# A helical minibinder against a copper chaperone

A methionine on one of the target's strands sat in the middle of this site, flanked by histidines and other methionines. The target was a copper chaperone from Hyphomicrobiales, and the binder was a helical miniprotein of 76 residues. All structures and binding effects here, however plausible, were computed rather than measured.

Target sequence: MIRFARAAALAAILLVTPAFAHDGVVHLGDINISKPFSRATLPNAPVGGGFLTIENTGAEADTLVSVKAVEDVSGDVQIHTMAMEGDVMKMRQLADGIEIPAGETVVLAPGGAHIMFMGLKQRFVEGETVKVTLTFAKAGSVEVDLPVLGAAADGAASHEGH

Starting binder: MLTKEEKIKILKNIIEDIKRSKKELDKRLEKLKKAVEENASEEEIKKAAAEVEDMQFQRMMISVKHEQQLEKIKNN

Here is the predicted structure of the unmutated complex.
């Protein structure tokens, strides 16, 4: 009986999640990642930022629990949020990650929650790409390319999307 | 475990980070000031202002790194 061997092969094919560069959206189960970018940094910049939009189309909440970069870029990648403390805007690490409620969209942007690459070993150069691995508590892990935009970019697609 | 030499290196890097980022902020502020003084287009002024805002955001990220480094020095 070879029916079980065919079913196992089909299941293995179904577990492959290809990158969908054509629509600019990376899909991981019910998680959709769009508008990825970073900003160019100065030479010898000690930190860099990363930004993207996370949509959860599923019925259950998920959590972005970690972000990793290749060691040659940064060995310590953190998720931070922005908060006003008095008259001062401060960044605070979200050590437990950031929740993506069911049916909701969470935006990581320069003025809000964001990815922070600590102890940069290479500056970010406009026109290059920073590769990250995002790990979600339920959906698993996926690689995302962050195009490096100009130093003051807000994500050209969102600026143009009136 | 940080040695004395490692602590000193961290502090020197913090000093250098602050000096470099301030110099860049000053350059962007001068560019914005010049654009305003010379009645540059609204587009040029908005771009120069956005570059100032970006450098302030970068300086905030640098400050977070320094806060974490100083915590390591305090606890080691």
């Amino acid at each position: 009986m070879i029916r079980f061997a065919r079913a196992a092969a089909l299941a293995a094919i179904l577990l492959v999640t290809p990158a969908f560069a054509h629509d600019g959206v990376v899909h991981l189960g019910d998680i959709n990642i769009s508008k990825p970018f970073s900003r160019a940094t100065l030479p010898n910049a000690p930190v860099g930022g990363g930004f993207l939009t996370i949509e959860n189309t599923g019925a259950e909440a998920d959590t972005l629990v970690s972000v990793k970069a290749v060691e040659d870029v940064s060995g310590d990648v953190q998720i931070h949020t922005m908060a006003m403390e008095g008259d001062v805007m401060k960044m605070r690490q979200l050590a437990d990650g950031i929740e993506i409620p069911a049916g909701e969209t969470v935006v990581l942007a320069p003025g809000g929650a964001h990815i922070m690459f600590m102890g940069l070993k290479q500056r970010f150069v406009e026109g290059e790409t920073v590769k990250v691995t995002l790990t979600f508590a339920k959906a698993g892990s996926v690689e995302v390319d962050l195009p490096v935009l100009g130093a003051a970019a807000d994500g050209a697609a969102s600026h143009e999307g009136h | 475990m940080l040695t004395k030499e490692e602590k000193i290196k961290i502090l020197k890097n913090i000093i250098e980070d602050i000096k470099r980022s301030k110099k860049e902020l000053d350059k962007r502020l001068e560019k914005l000031k010049k654009a305003v003084e010379e009645n540059a287009s609204e587009e040029e002024i908005k771009k120069a202002a956005a570059e100032v805002e970006d450098m302030q955001f970068q300086r905030m990220m640098i400050s977070v790194k320094h806060e974490q480094q100083l915590e390591k020095i305090k606890n080691n």

That central methionine was target M91, and the binder's second helix covered it with F57, M60, M61 and V64. The first helix reached a target loop carrying L42 and P46. Each variant was compared with the parent sequence, meaning the best binder up to that point.

## Beside the target's proline

The verdict on the D17->E variant was an equivalent binder, as predicted. Aspartate and glutamate both lay against target P46, so the extra methylene kept the charge and found no new partner. The parent kept D17.

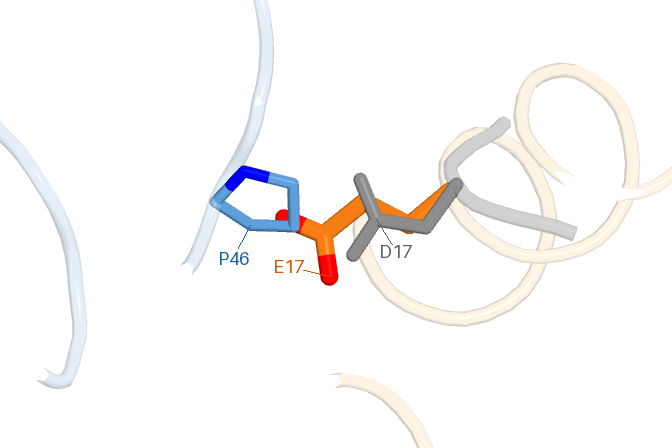
D17->E beside target P46, with the old side chain in gray, the new in orange and the target in blue. These views use one predicted model apiece and draw its polar contacts as dashes; a bond that most other predictions lack is treated as absent in the text.

The binder was next given E38->N/I62->L/K74->I, and the predicted outcome was a decline in binding. Positions 38 and 74 had no lasting contact with the target before or after. Leucine 62 kept target P46 and added V47, while binder D17 lost its contact with P46. This variant alone could not assign the blame.

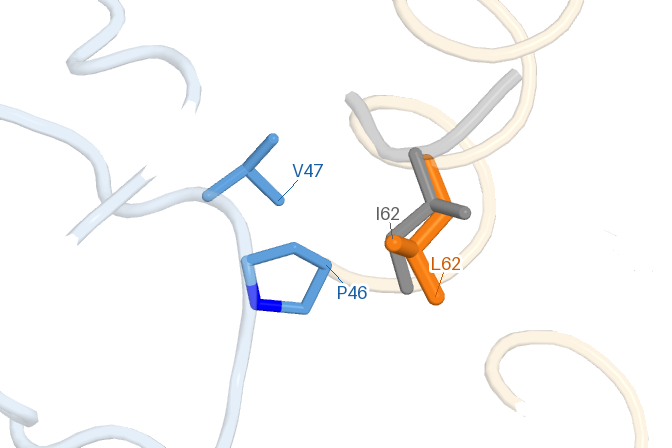
I62->L with target P46 and V47.

## The methionine-rich face and its borders

My read on M61->T was a large loss in predicted affinity. Binder M61 had stretched across target V47, G48 and G49 and touched M91 and M116. Glycines leave a strand's backbone exposed, and a short, polar threonine probably could not cover that flat floor. The binder could no longer be placed reliably.

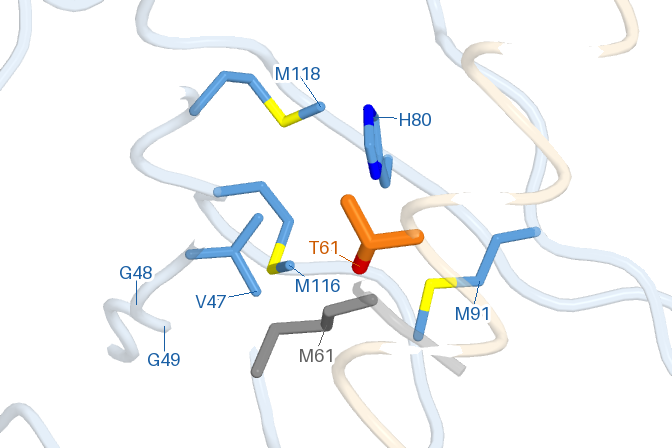
M61->T among target V47, G48, G49, M91 and M116.

When M61->I went into the binder, computed affinity fell steeply, again without a dependable model of the complex. Hydrophobicity alone was apparently insufficient: isoleucine branches close to the backbone and lacks methionine's reach.

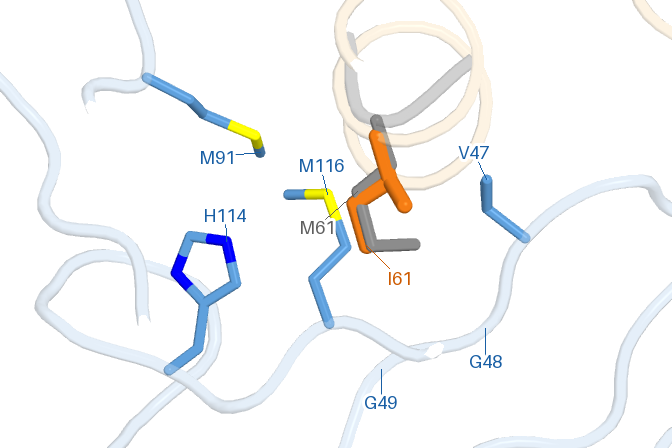
M61->I laid onto the parent's pose, with target V47, G48, G49, M91 and M116.

Predicted binding with E51->D/F57->M/M60->I worsened greatly. Binder E51 had only grazed target A152, but F57 had nestled against target F51, M91, P110 and H114, and M60 against target M82, M89 and M91. I suspected the loss of that packing, though the uncertain pose and simultaneous mutations left the cause open.

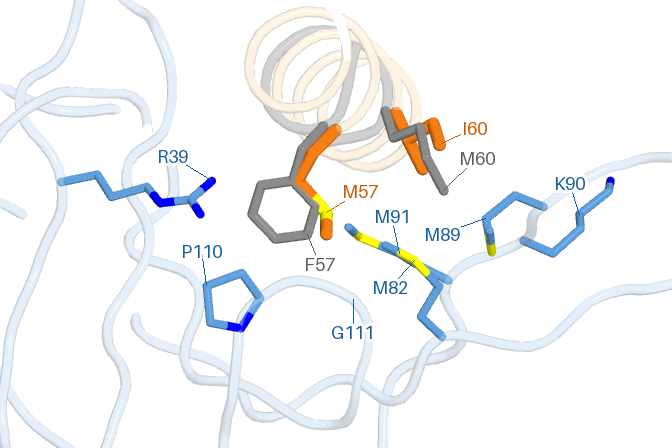
F57->M/M60->I with target M82, M89, M91 and P110.

For A50->W/D54->I/Q58->M, the computed verdict was a badly impaired binder, with no settled position on the target. Binder A50 and Q58 had been marginal contacts, whereas D54 had formed a salt bridge with target R39. Isoleucine cannot pair with that charge, although the bulky tryptophan or the new methionine could also have hurt.

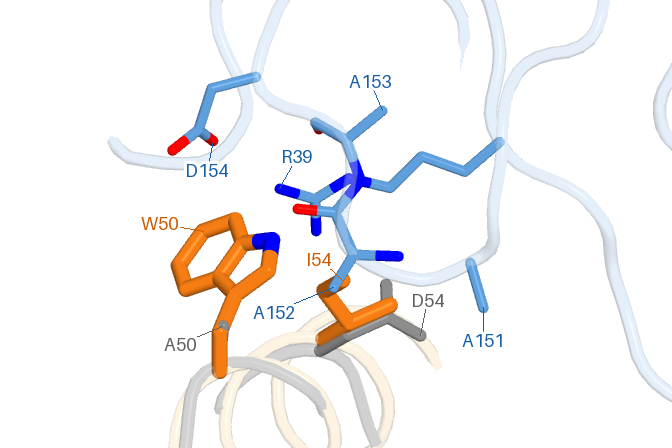
A50->W/D54->I superimposed on the parent's pose, near target R39, A151 and A152.

Another change, M55->W/F57->T/V64->R, brought a sharp decline in modelled binding. It enlarged the residue on target L42, removed the ring beside target F51, and put a charge where valine had met target H80, M91 and M116. Any of these might have been costly, and no trustworthy structure emerged to separate them.

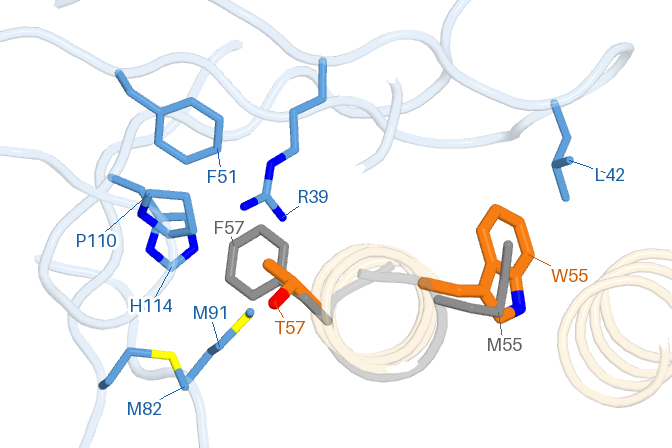
M55->W/F57->T laid onto the parent's pose, with target L42, F51, M91 and H114.

I read M60->Y as a large expected loss in affinity. Binder M60 had fitted among target M82, M89 and M91, where flexible thioether side chains can mould to one another. A rigid phenol presumably adapted less well, though its placement was uncertain.

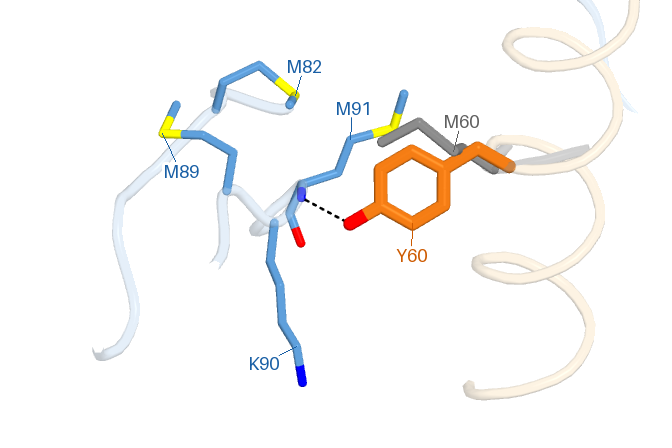
M60->Y with target M82, M89, K90 and M91.

With M61->Y in the binder, predicted affinity dropped a long way, and the docking became unreliable. Tyrosine had the length that threonine and isoleucine lacked, which suggested that shape also mattered over target G48 and G49.

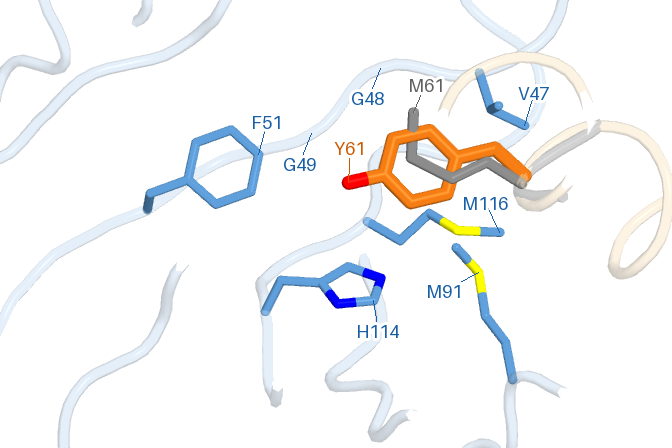
M61->Y with target V47, G48, G49, M91 and M116.

Modelled binding with E24->L/R28->M/A50->M worsened severely. Binder E24 had rested on target L42, R28 had brushed target L42 and A151, and A50 had skimmed target A152. The variant had no convincing pose, and those modest contacts did not explain so large a loss.

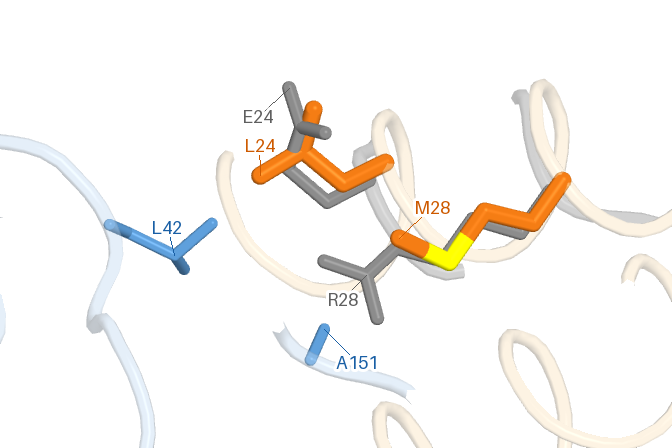
E24->L/R28->M with target L42 and A151.

The prediction for I62->K was a much poorer binder, with no well-defined complex. Isoleucine had offered a nonpolar surface to the ring of target P46, and a charged lysine was probably ill suited to burial there.

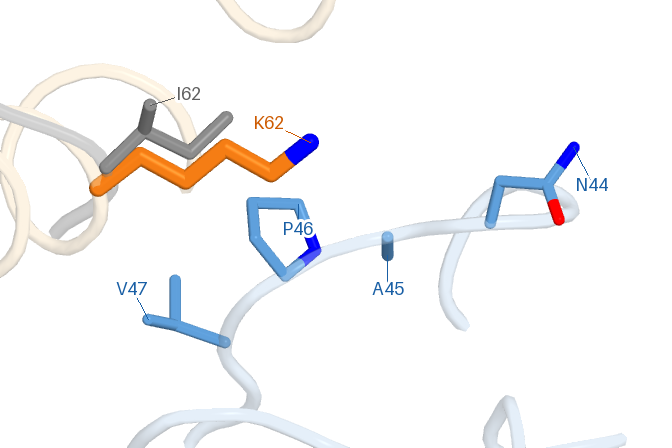
I62->K superimposed on the parent's pose, beside target N44, A45, P46 and V47.

The mutation M61->W led to a steep decline in computed binding and left the binder's position unresolved. Smaller branched residues and larger aromatic ones had now all fared badly here. I inferred that the space between the target's glycines and its M91 and M116 suited a slender, flexible chain.

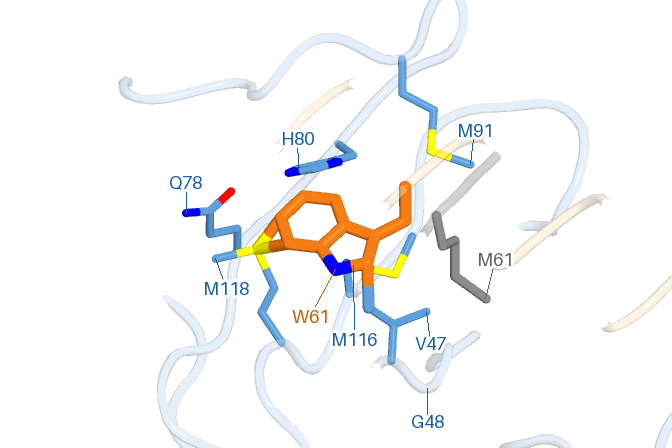
M61->W with target V47, G48, H80, M91 and M116.

My reading of R28->A/A50->L/V64->S was a loss in predicted affinity. Position 28 gave up its faint contacts, and position 50 still only grazed target A152. Serine 64 made a hydrogen bond to target H80 in place of valine's packing against H80, M91 and M116. That looked a poor trade, although it was not tested alone.

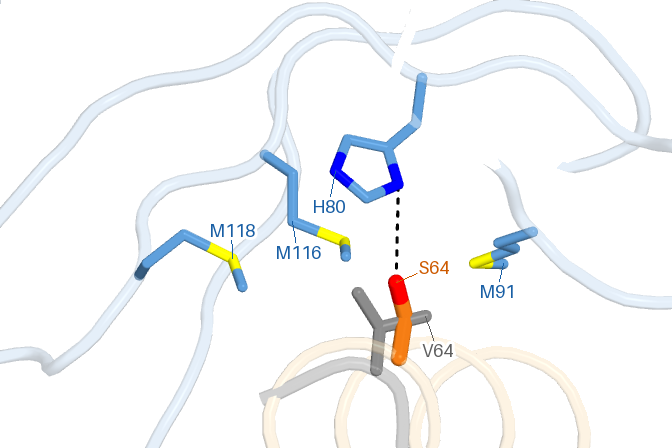
V64->S with target H80, M91, M116 and M118.

## The loops around the rim

When E51->L went into the binder, predicted affinity rose. Glutamate had hardly reached target A152, whereas leucine settled against it. An alanine methyl offers a carboxylate little, so a nonpolar neighbour was plausibly the better match. This variant replaced the starting design as the parent sequence.

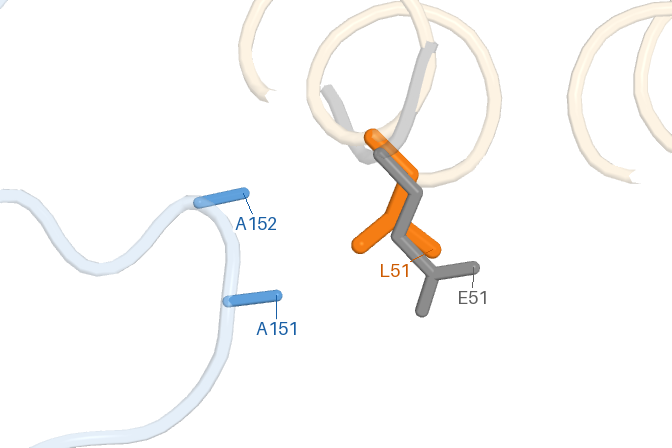
E51->L with target A151 and A152.

Computed binding with I62->L worsened. As before, leucine touched target V47 as well as P46, but this time it was the only mutation. The added contact did not explain the loss; touching more of the target need not mean fitting it better.

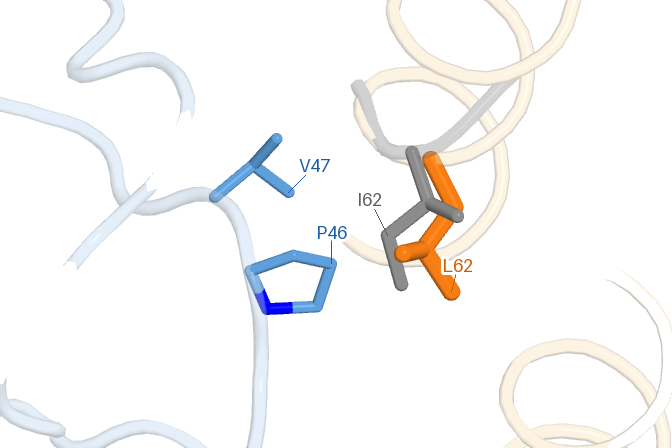
I62->L beside target P46 and V47.

For E24->I/I62->L/K65->E, the predicted verdict was an improved binder. Isoleucine 24 gave target L42 a nonpolar partner, and leucine 62 again met target P46 and V47. Glutamate 65 kept lysine's packing against target P46, V47 and M118, and turned a simple contact with G119 into a hydrogen bond to its backbone. Elsewhere, binder R20 moved its hydrogen bond from the backbone of target N44 to that of P43, and binder D54 gained one to the backbone of target A152.

Since I62->L alone had hurt, the gain probably came from one or both of the other mutations, or from the combination. All three were carried into the new parent sequence, alongside L51.

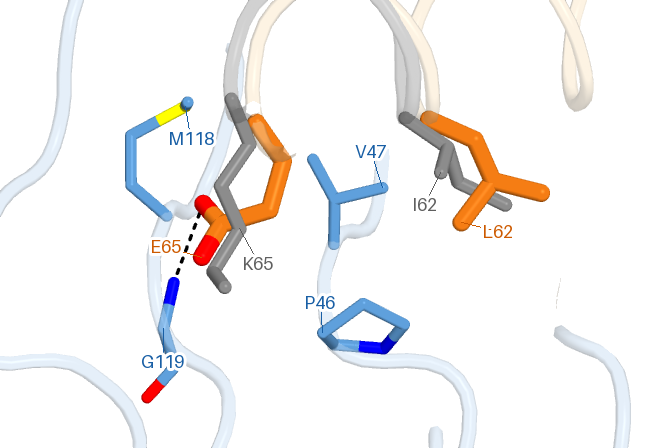
I62->L/K65->E with target P46, V47, M118 and G119.

The change D17->E was then made in this parent, and expected binding was about the same. Glutamate reached target N44 as well as P46, and binder I14 also met P46. However, binder R20 lost its bond to target P43, and L51 came away from target A151 and A152. These shifts may have cancelled, and D17 stayed.

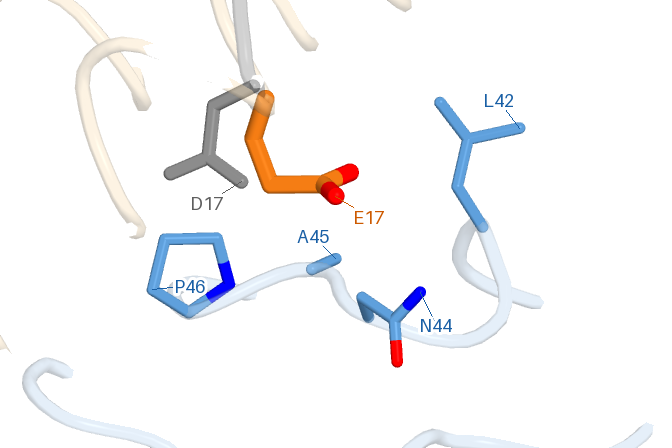
D17->E with target L42, N44, A45 and P46.

## The methionine cluster and the loop leucine

I read R20->N/R28->F/M60->V as a large loss in modelled affinity. Asparagine 20 dropped the hydrogen bond to the backbone of target P43, and phenylalanine 28 found no stable partner. Valine 60 kept only target M91, where methionine had also reached M82, M89 and K90.

Further away, binder L51 lost target A151, D54 lost its bond to the backbone of target A152, and M61 lost target G49. The shortened side chain at 60 was a plausible cause, but its share could not be isolated.

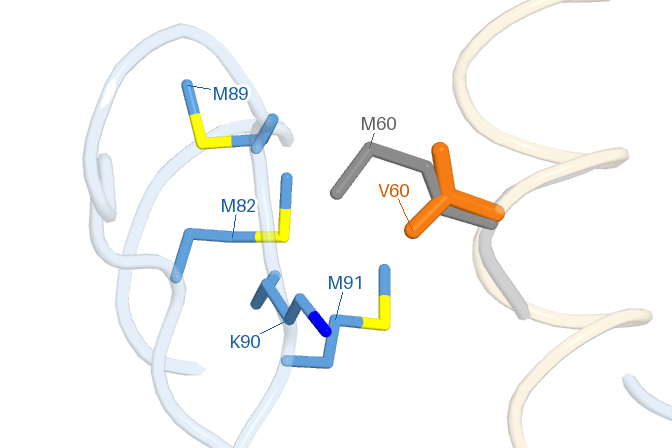
M60->V with target M82, M89, K90 and M91.

When M55->F was put into the binder, predicted affinity fell sharply. Phenylalanine lay against target L42 as methionine had, but binder D54 lost its packing with target A151 and A152 and its hydrogen bond to the A152 backbone. The stiffer ring may have nudged the helix away from that loop.

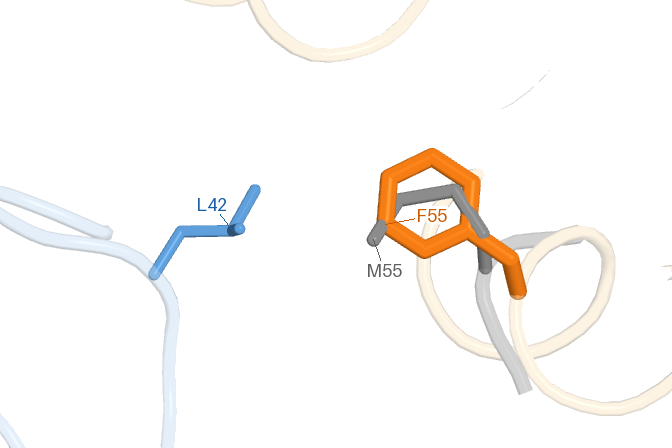
M55->F beside target L42.

## The whole interface

The best design carried E24->I/E51->L/I62->L/K65->E. It was predicted to bind far better than the starting binder, and its interface was modelled with confidence.

Final binder: MLTKEEKIKILKNIIEDIKRSKKILDKRLEKLKKAVEENASEEEIKKAAALVEDMQFQRMMLSVEHEQQLEKIKNN

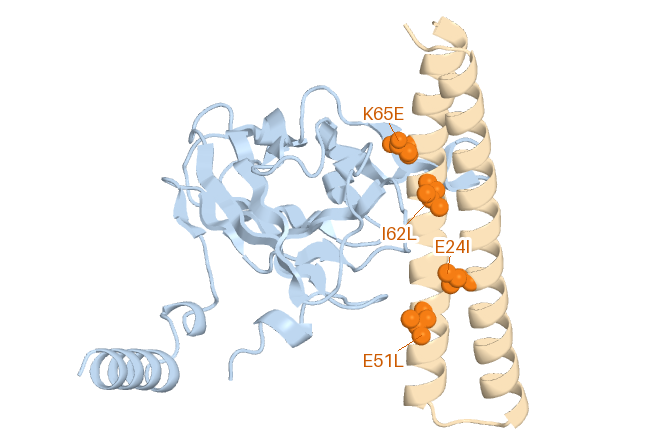
The final complex, with the target in pale blue, the binder in pale orange and the mutated side chains as orange spheres.

The predictions favored a closely fitted nonpolar core around target M91. On the binder, that meant a slender methionine at 61 over the target's glycines, another at 60 in the methionine cluster, and a third at 55 against target L42. Binder F57, V64 and the acidic D54, paired with target R39, also looked worth keeping, although they were only ever changed alongside other mutations.

At the rim, the predictions favored leucine at binder position 51 against the target's alanines, and I24, L62 and E65 as a set, with leucine at 62 unfavorable on its own. Binder R20, D54 and E65 supplied hydrogen bonds to the target's loop backbone, while position 17 accepted either acid. The substitutions to avoid were aromatic rings in place of the binder's interface methionines, short branched residues at 61, and lysine at 62 against the target's proline.